Mutating an antibody Fv against a RelE/ParE family toxin

The target was a RelE/ParE family toxin from a type II toxin-antitoxin system of Dyadobacter, possibly a single domain of it. Its site combined an N-terminal strand with helical surfaces bearing both hydrophobic and charged side chains.

Target sequence: MSLTIRWTTEAEESFGDVLNYLEEKWSERQVRKFVRTVNKVLQKIADFPYMFEASRTSLHVRKGFISKQCSLFYEVKDDTIILLYFWNNRRKPLSKKTDHN

Starting Fv: VH: EVQLVESGAEVKKPGSSVKVSCKASGDLSRYSSTSWVRQAPGQGLEWMGGINEFTGFPNYAQKFQGRVTITADESTSTAYMELSSLRSEDTAVYYCARAETKSPYIFILGRGMDVWGQGTTVTVSS VL: QSALTQPASVSGSLGQSVTISCTGSSSDFLDYNYVSWYQQHPGKAPNLMIYDTKRQSGVSNRFSGSKSGNTASLTISGLQAEDEADYYCSSSASNTGPVFGGGTKLTVL

Computed backbone of the complex, before any changes:
Amino acid sequence: MSLTIRWTTEAEESFGDVLNYLEEKWSERQVRKFVRTVNKVLQKIADFPYMFEASRTSLHVRKGFISKQCSLFYEVKDDTIILLYFWNNRRKPLSKKTDHN
Amino acid sequence: EVQLVESGAEVKKPGSSVKVSCKASGDLSRYSSTSWVRQAPGQGLEWMGGINEFTGFPNYAQKFQGRVTITADESTSTAYMELSSLRSEDTAVYYCARAETKSPYIFILGRGMDVWGQGTTVTVSS
Amino acid sequence: QSALTQPASVSGSLGQSVTISCTGSSSDFLDYNYVSWYQQHPGKAPNLMIYDTKRQSGVSNRFSGSKSGNTASLTISGLQAEDEADYYCSSSASNTGPVFGGGTKLTVL
């Protein structure tokens, strides 16, 4: 049985940021293919919430692979998948972000 | 100013199929989606499914999975809903509705359906 | 699967306020959901009034939406005859698409 997916505000904003970046670099057809890939990965996560390994810095946060260009961070809470944020892999890693705790 | 115009009323026999069209006019959002909502006489609204025209991916309510097919033709700005194996209980008004969505909401169909077609009456009788 | 529960009918006199409730059968269904409210007059398509908790453009400020826990509420103040209609809540946050409440008939006395 597939779990429900819920988007946080940060997930919505960061997904928009990834799309804006890709739209400047890619054709419309390439962006459509990327969005289709996101959809497929979200469906897989809904069916197999623990298919991706937990983050080393937070055991409740999982790092999902979308594509070479994009990672997804999510958690599983109360039989619900909470999307935390999308990350553009072509940008320099923000190690400070993981130290914000 | 987006307007949605649906195809005309249909009278169908049990066991047949119906295909309702929904043509959009005006400037559609790049991430716009089209949903199909039906309403049987004297009853409430029921979401059947939808399609995001940017991705071409439909999503169906579980009740209709296997009987409904939703497609879109981007070149004509027209979405279609086909319901097969019709029964008398499928007699209803079938609405198309547009959900003006930002990028992340292309996966959350039916959120904020702010433009509606006039409705297509489908009558299933023997 | 979760269902949204609305009262079958509510009534109020001209000038009064009424509140229509919308309760999720599963408590977590509404916490992260985007709840919308639609008004439907007889023979007409539904009309979006409230998106999340925000009033749509052109909708009178007599209409307001709120959400607390598992319940979303539509409040209509200063009731007018034209407010007599059916009202539906809708919740969207599921991978399987939105669900509608059963609808509430508002009668203006």

HC and LC mark the antibody's heavy and light chain residues, numbered sequentially along each chain. All structures and effects on binding were computed, and none was tested experimentally.

The HC Arg30Tyr + LC Asn95Ile mutant was a worse predicted binder than the starting design. HC Arg30 had formed a salt bridge with target Glu23, and LC Asn95 had hydrogen-bonded to the target backbone at Leu3 and Ile5. Tyrosine lacks the charge and isoleucine the amide, but without a reliable modeled pose neither loss could be blamed.

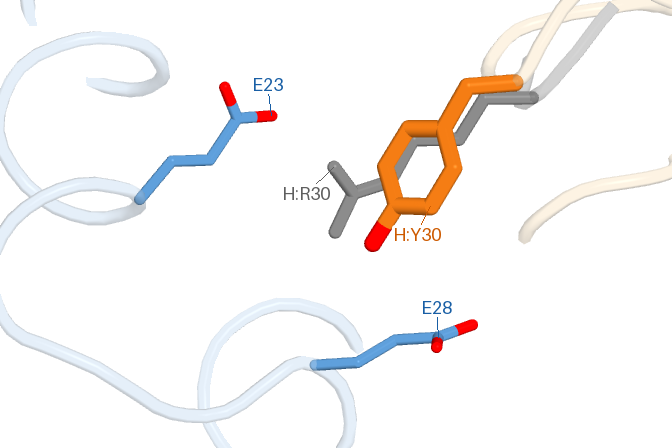
HC Arg30Tyr near target Glu23 and Glu28, with the old side chain gray, the new one orange and target residues blue. Dashes in these pictures mark polar contacts in a single prediction; the text follows the consensus of the predictions, so the two can differ.

With HC Phe57Asn + LC Tyr32Leu + LC Asn95Pro in place, predicted binding was weaker than at the start. HC Phe57 had rested against target Asn39, and LC Tyr32 against target Arg6 and Ile82. Removing both rings and the LC Asn95 amide plausibly cost packing and hydrogen bonds, though the new arrangement was uncertain.

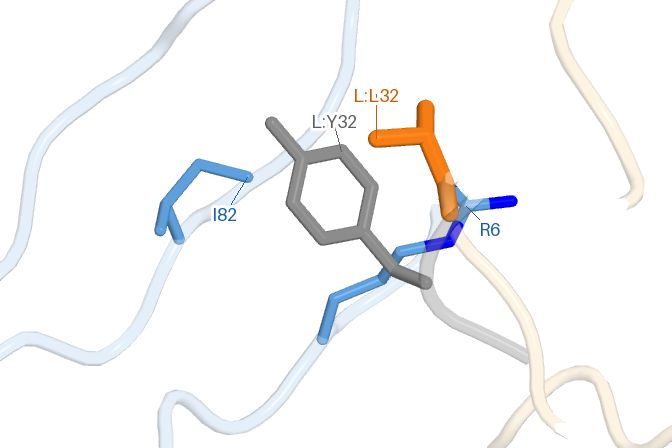
LC Tyr32Leu, laid onto the earlier pose, beside target Arg6 and Ile82.

Next came HC Phe54Tyr + HC Phe107Tyr + LC Tyr32Leu, which hurt predicted binding. HC Phe54 had lain against target Val31, Arg32 and Val35, and HC Phe107 against a patch including target Trp7, Phe15 and Val38. Hydroxyls may be costly on such greasy surfaces, but no dependable pose emerged to check this.

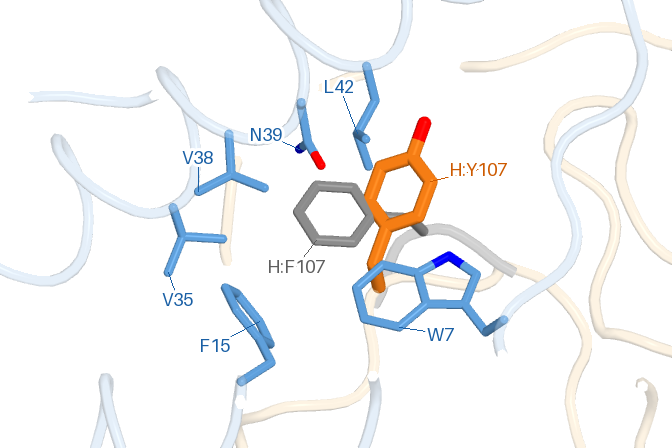
HC Phe107Tyr among target Trp7, Phe15, Val35 and Val38.

The LC Thr96Lys mutant was a better predicted binder than the starting design and became the current lead. The threonine, in CDR-L3, had made no lasting contact, whereas lysine hydrogen-bonded to the backbone of target Ser2. Its longer reach probably explained the gain, which came even though HC Ile106 lost contact with target Val35.

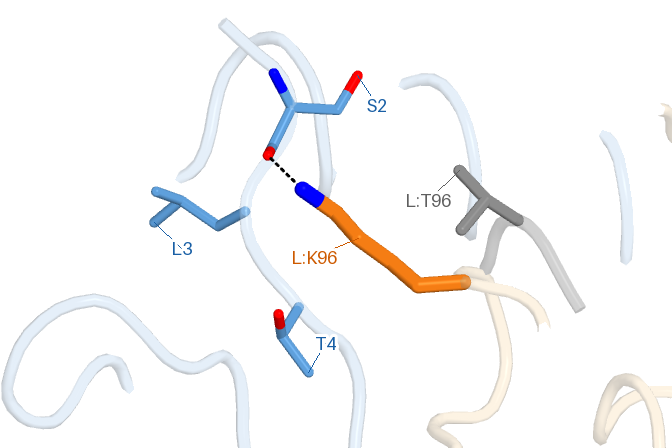
LC Thr96Lys beside target Ser2, Leu3 and Thr4.

With HC Tyr31Arg + HC Pro104His + HC Phe107His, computed binding was far weaker than for the current lead. HC Tyr31 had touched target Leu19 and hydrogen-bonded to Glu23, which arginine only grazed. HC residue 104 moved from target Trp7 to Glu12 and Phe15, while HC residue 107 had no stable contact in either model. The whole pose shifted, obscuring individual effects.

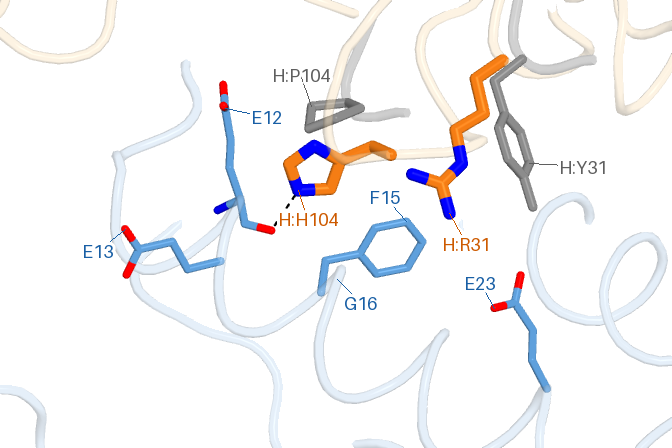
HC Pro104His and HC Tyr31Arg near target Glu12, Phe15 and Glu23, with the old binder laid onto the new pose.

The following mutant, HC Phe57Ile + HC Ile106Pro + LC Tyr34Arg, improved predicted binding, and all three mutations were carried forward. LC residue 34 exchanged packing and a backbone hydrogen bond at target Trp7 for a salt bridge with Glu12. HC Ile57 kept the contacts with target Arg36 and Asn39, and HC Leu109 gained one with target Trp7. HC Pro106, like the isoleucine, showed no firm contact here. Charge pairing or a stiffer CDR-H3 may have helped, but neither was isolated.

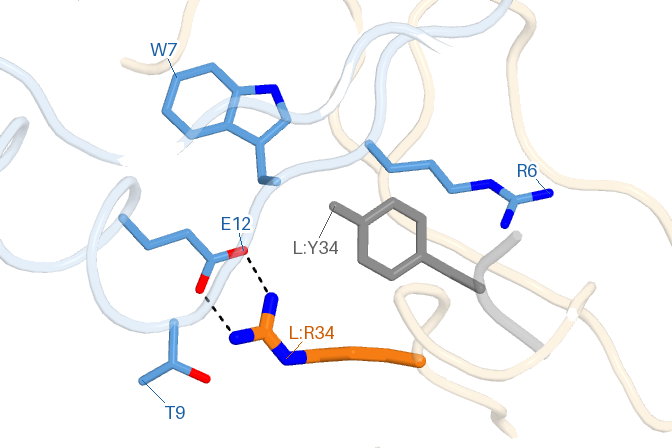
LC Tyr34Arg near target Trp7 and Glu12.

The HC Phe54Asp + LC Asn95Trp mutant was modeled as a far worse binder than the current lead, with no trustworthy pose. Aspartate put a charge where a ring had covered target Val31 and Val35, beside acidic Glu28. Tryptophan may have been too bulky for the asparagine's place against target Thr4 and Ile5.

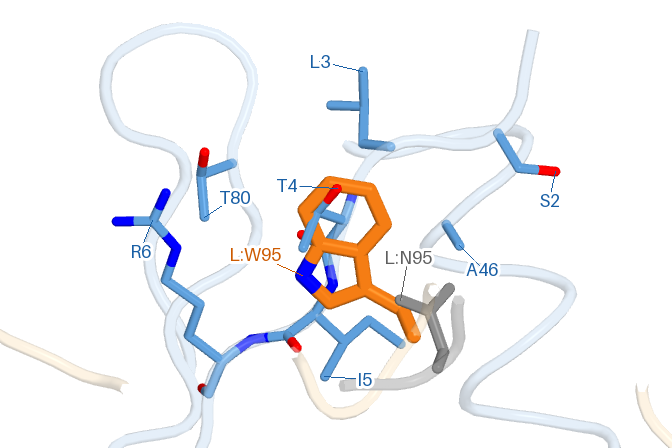
LC Asn95Trp, laid onto the earlier pose, near target Leu3, Thr4 and Ile5.

With LC Asn95Glu alone, predicted binding was far weaker than for the current lead. Glutamate kept the packing and backbone hydrogen bond at target Ile5 but lost Thr4. Elsewhere, packing on target Arg36 and Trp7 diminished, though HC Arg111 gained a salt bridge with target Glu12. The extra length or charge apparently fitted poorly beside the strand.

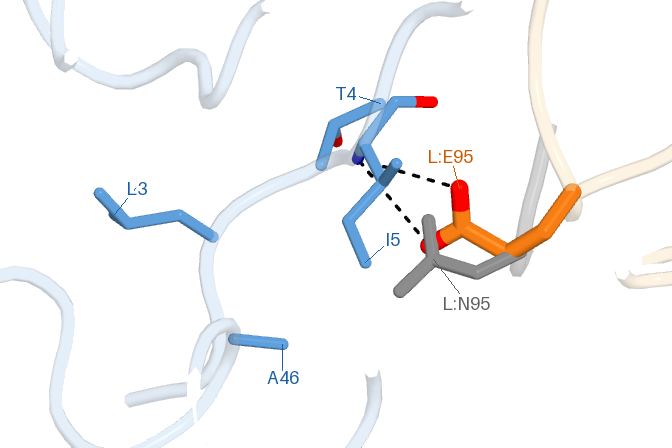
LC Asn95Glu beside target Leu3, Thr4 and Ile5.

Then came HC Pro104Ala + LC Tyr32His + LC Arg34Tyr, which left predicted binding about the same and was not kept. HC Ala104 settled against target Val35, which proline had only brushed. LC His32 held target Arg6 and Ile82 but lost Thr8, and LC Tyr34 gave up the salt bridge to target Glu12. Either that bridge mattered little or the other mutations compensated.

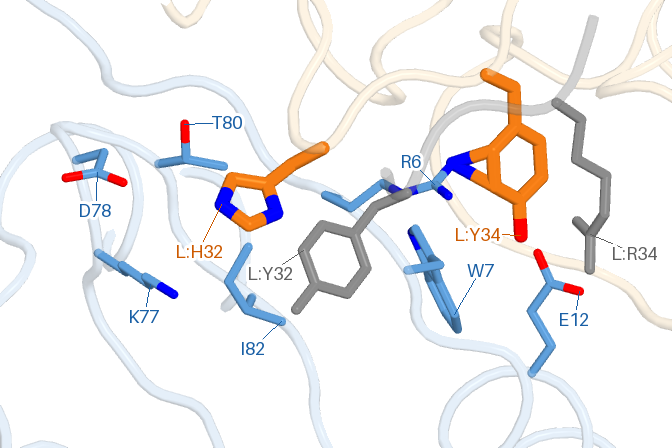
LC Tyr32His and LC Arg34Tyr near target Arg6, Trp7, Glu12 and Ile82.

The HC Thr55Asp + LC Ala93Val + LC Ser94Asn mutant was a far worse predicted binder than the current lead. HC Thr55 had contacted target Val35 and Arg36, bonding to the latter through its backbone, while both LC residues had merely skimmed the target strand. Aspartate might seem a natural partner for arginine, but the mutant could not be placed reliably and the cause stayed unclear.

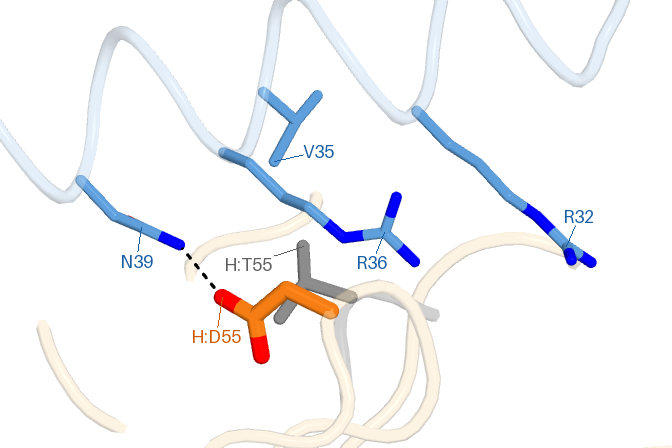
HC Thr55Asp near target Arg32, Val35 and Arg36.

With HC Leu28Thr + LC Asp28Val + LC Ser94Gly, modeled binding was weaker than for the current lead. LC Val28 removed a negative charge near target Asp78, LC Gly94 gained a main-chain hydrogen bond with target Ile5, and HC residue 28 still had no regular contact. These seemingly harmless or helpful changes did not explain the loss.

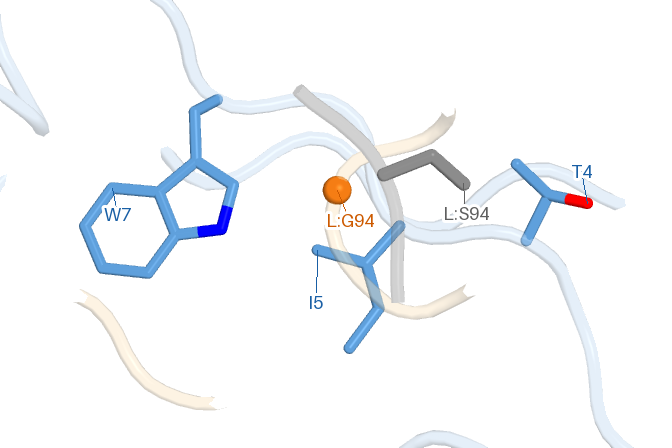
LC Ser94Gly beside target Thr4, Ile5 and Trp7.

The single mutation LC Asn95Leu greatly hurt predicted binding. Leucine still touched target Ile5 but lost the hydrogen bond to its backbone and the contact with Thr4. New bonds from CDR-L1 to target Arg6 and Thr9 did not compensate. Together with the glutamate result, this suggested a need for a short, neutral, polar side chain.

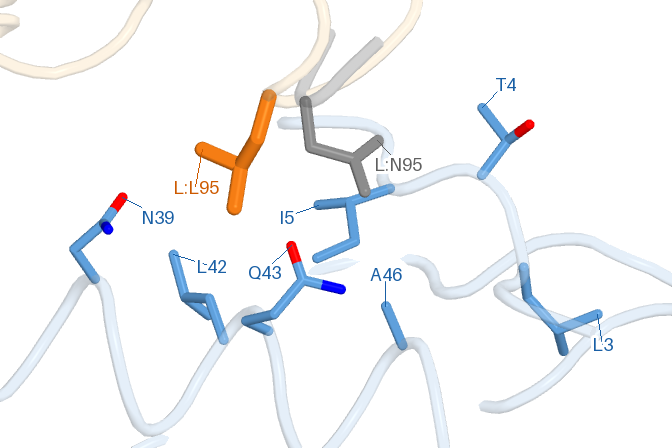
LC Asn95Leu near target Thr4, Ile5 and Leu42.

The HC Ser103Glu + LC Asn33Ser mutant was a better predicted binder than the current lead and replaced it. Neither old residue had held a consistent contact in that lead. HC Glu103 now lay along target Gly16 and Leu19, despite the like charge of nearby Glu23. LC Ser33 hydrogen-bonded to target Arg6, and LC Ser94 gained bonds to the backbone of target Ile5. The added contacts presumably outweighed the repulsion, though the credit could not be divided.

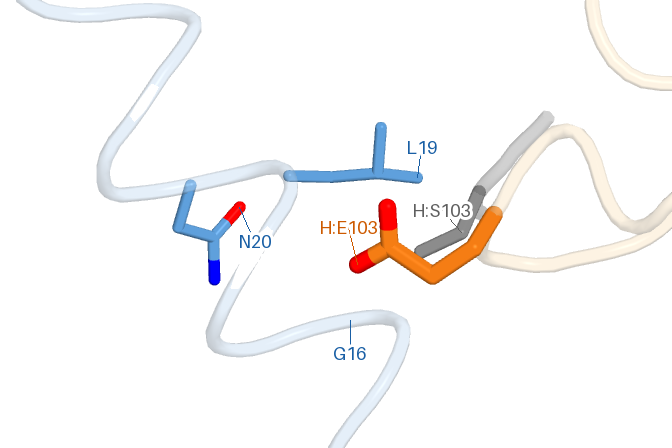
HC Ser103Glu beside target Gly16, Leu19 and Asn20.

With HC Phe107Pro + HC Leu109Val, predicted binding was far weaker than for the current lead. HC Phe107, by now lying against target Ile5, Leu42 and Gln43, gave way to a proline that touched target Trp7 instead. HC Val109 lost the leucine's hold on that tryptophan, and HC Glu103 left the target helix. The smaller side chains probably filled this surface poorly and rearranged CDR-H3.

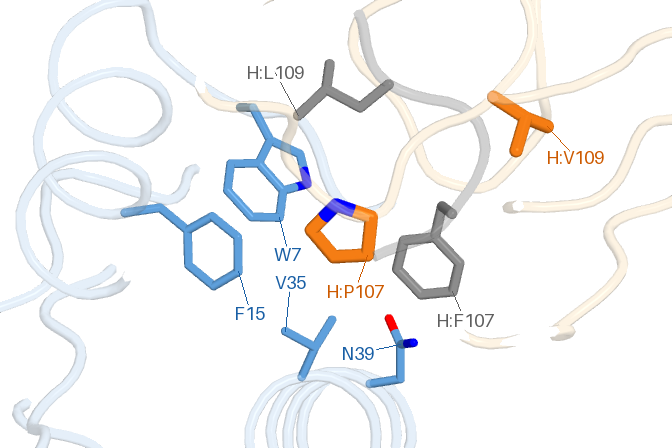
HC Phe107Pro and HC Leu109Val near target Trp7, Phe15, Val35 and Asn39, with the old binder laid onto the new pose.

Another pair, HC Thr55Ala + LC Ala93Leu, hurt predicted binding. HC Ala55 kept its backbone hydrogen bond to target Arg36 but no longer packed against it. LC Leu93, like the alanine, made only glancing contact, while LC Ser94 lost its main-chain pairing with target Ile5. Either loss may have outweighed a new salt bridge between HC Glu74 and target Arg32.

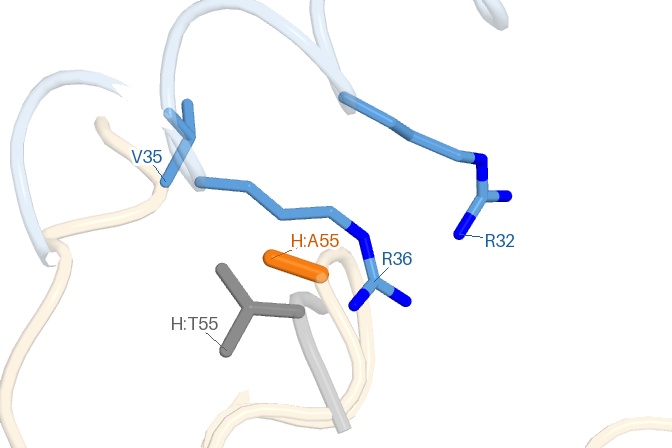
HC Thr55Ala near target Arg32, Val35 and Arg36.

The best design carried HC Phe57Ile + HC Ser103Glu + HC Ile106Pro + LC Asn33Ser + LC Tyr34Arg + LC Thr96Lys. It was predicted to bind far better than the start, with a confidently modeled interface.

Final Fv: VH: EVQLVESGAEVKKPGSSVKVSCKASGDLSRYSSTSWVRQAPGQGLEWMGGINEFTGIPNYAQKFQGRVTITADESTSTAYMELSSLRSEDTAVYYCARAETKEPYPFILGRGMDVWGQGTTVTVSS VL: QSALTQPASVSGSLGQSVTISCTGSSSDFLDYSRVSWYQQHPGKAPNLMIYDTKRQSGVSNRFSGSKSGNTASLTISGLQAEDEADYYCSSSASNKGPVFGGGTKLTVL

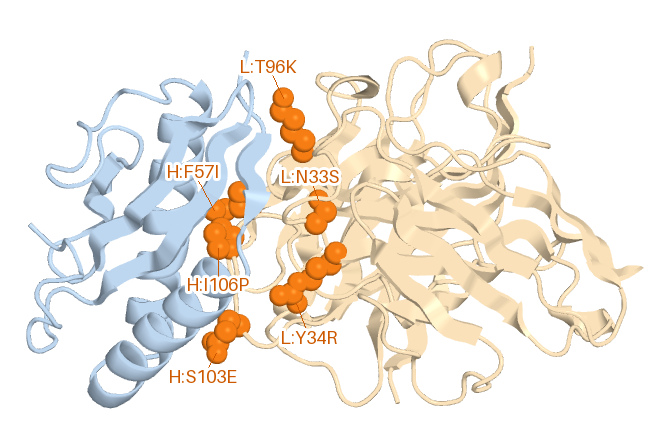
The final complex, with the target pale blue, the binder pale orange and the mutated side chains as orange spheres.

Overall, the predictions favored hydrophobic cover from the heavy chain. In the final model, HC Tyr105, Pro106, Phe107 and Leu109 spread over the patch around target Trp7, Phe15 and Leu42. HC Phe54, Thr55 and Ile57 followed the target helix from Glu28 to Asn39, and the long HC Glu103 reached target Leu19.

From the light chain, the predictions favored hydrogen bonds to the target's N-terminal backbone, with the clearest evidence for a small amide at LC 95 and a long donor at LC 96. LC Ser33 facing target Arg6 and LC Arg34 facing target Glu12 were supported only in combinations. The models argued against replacing LC Asn95 and, less specifically because the mutations came in groups, against polar replacements for HC Phe54 or Phe107, shrinking HC Phe107 and Leu109, altering HC Thr55, or enlarging LC Ala93.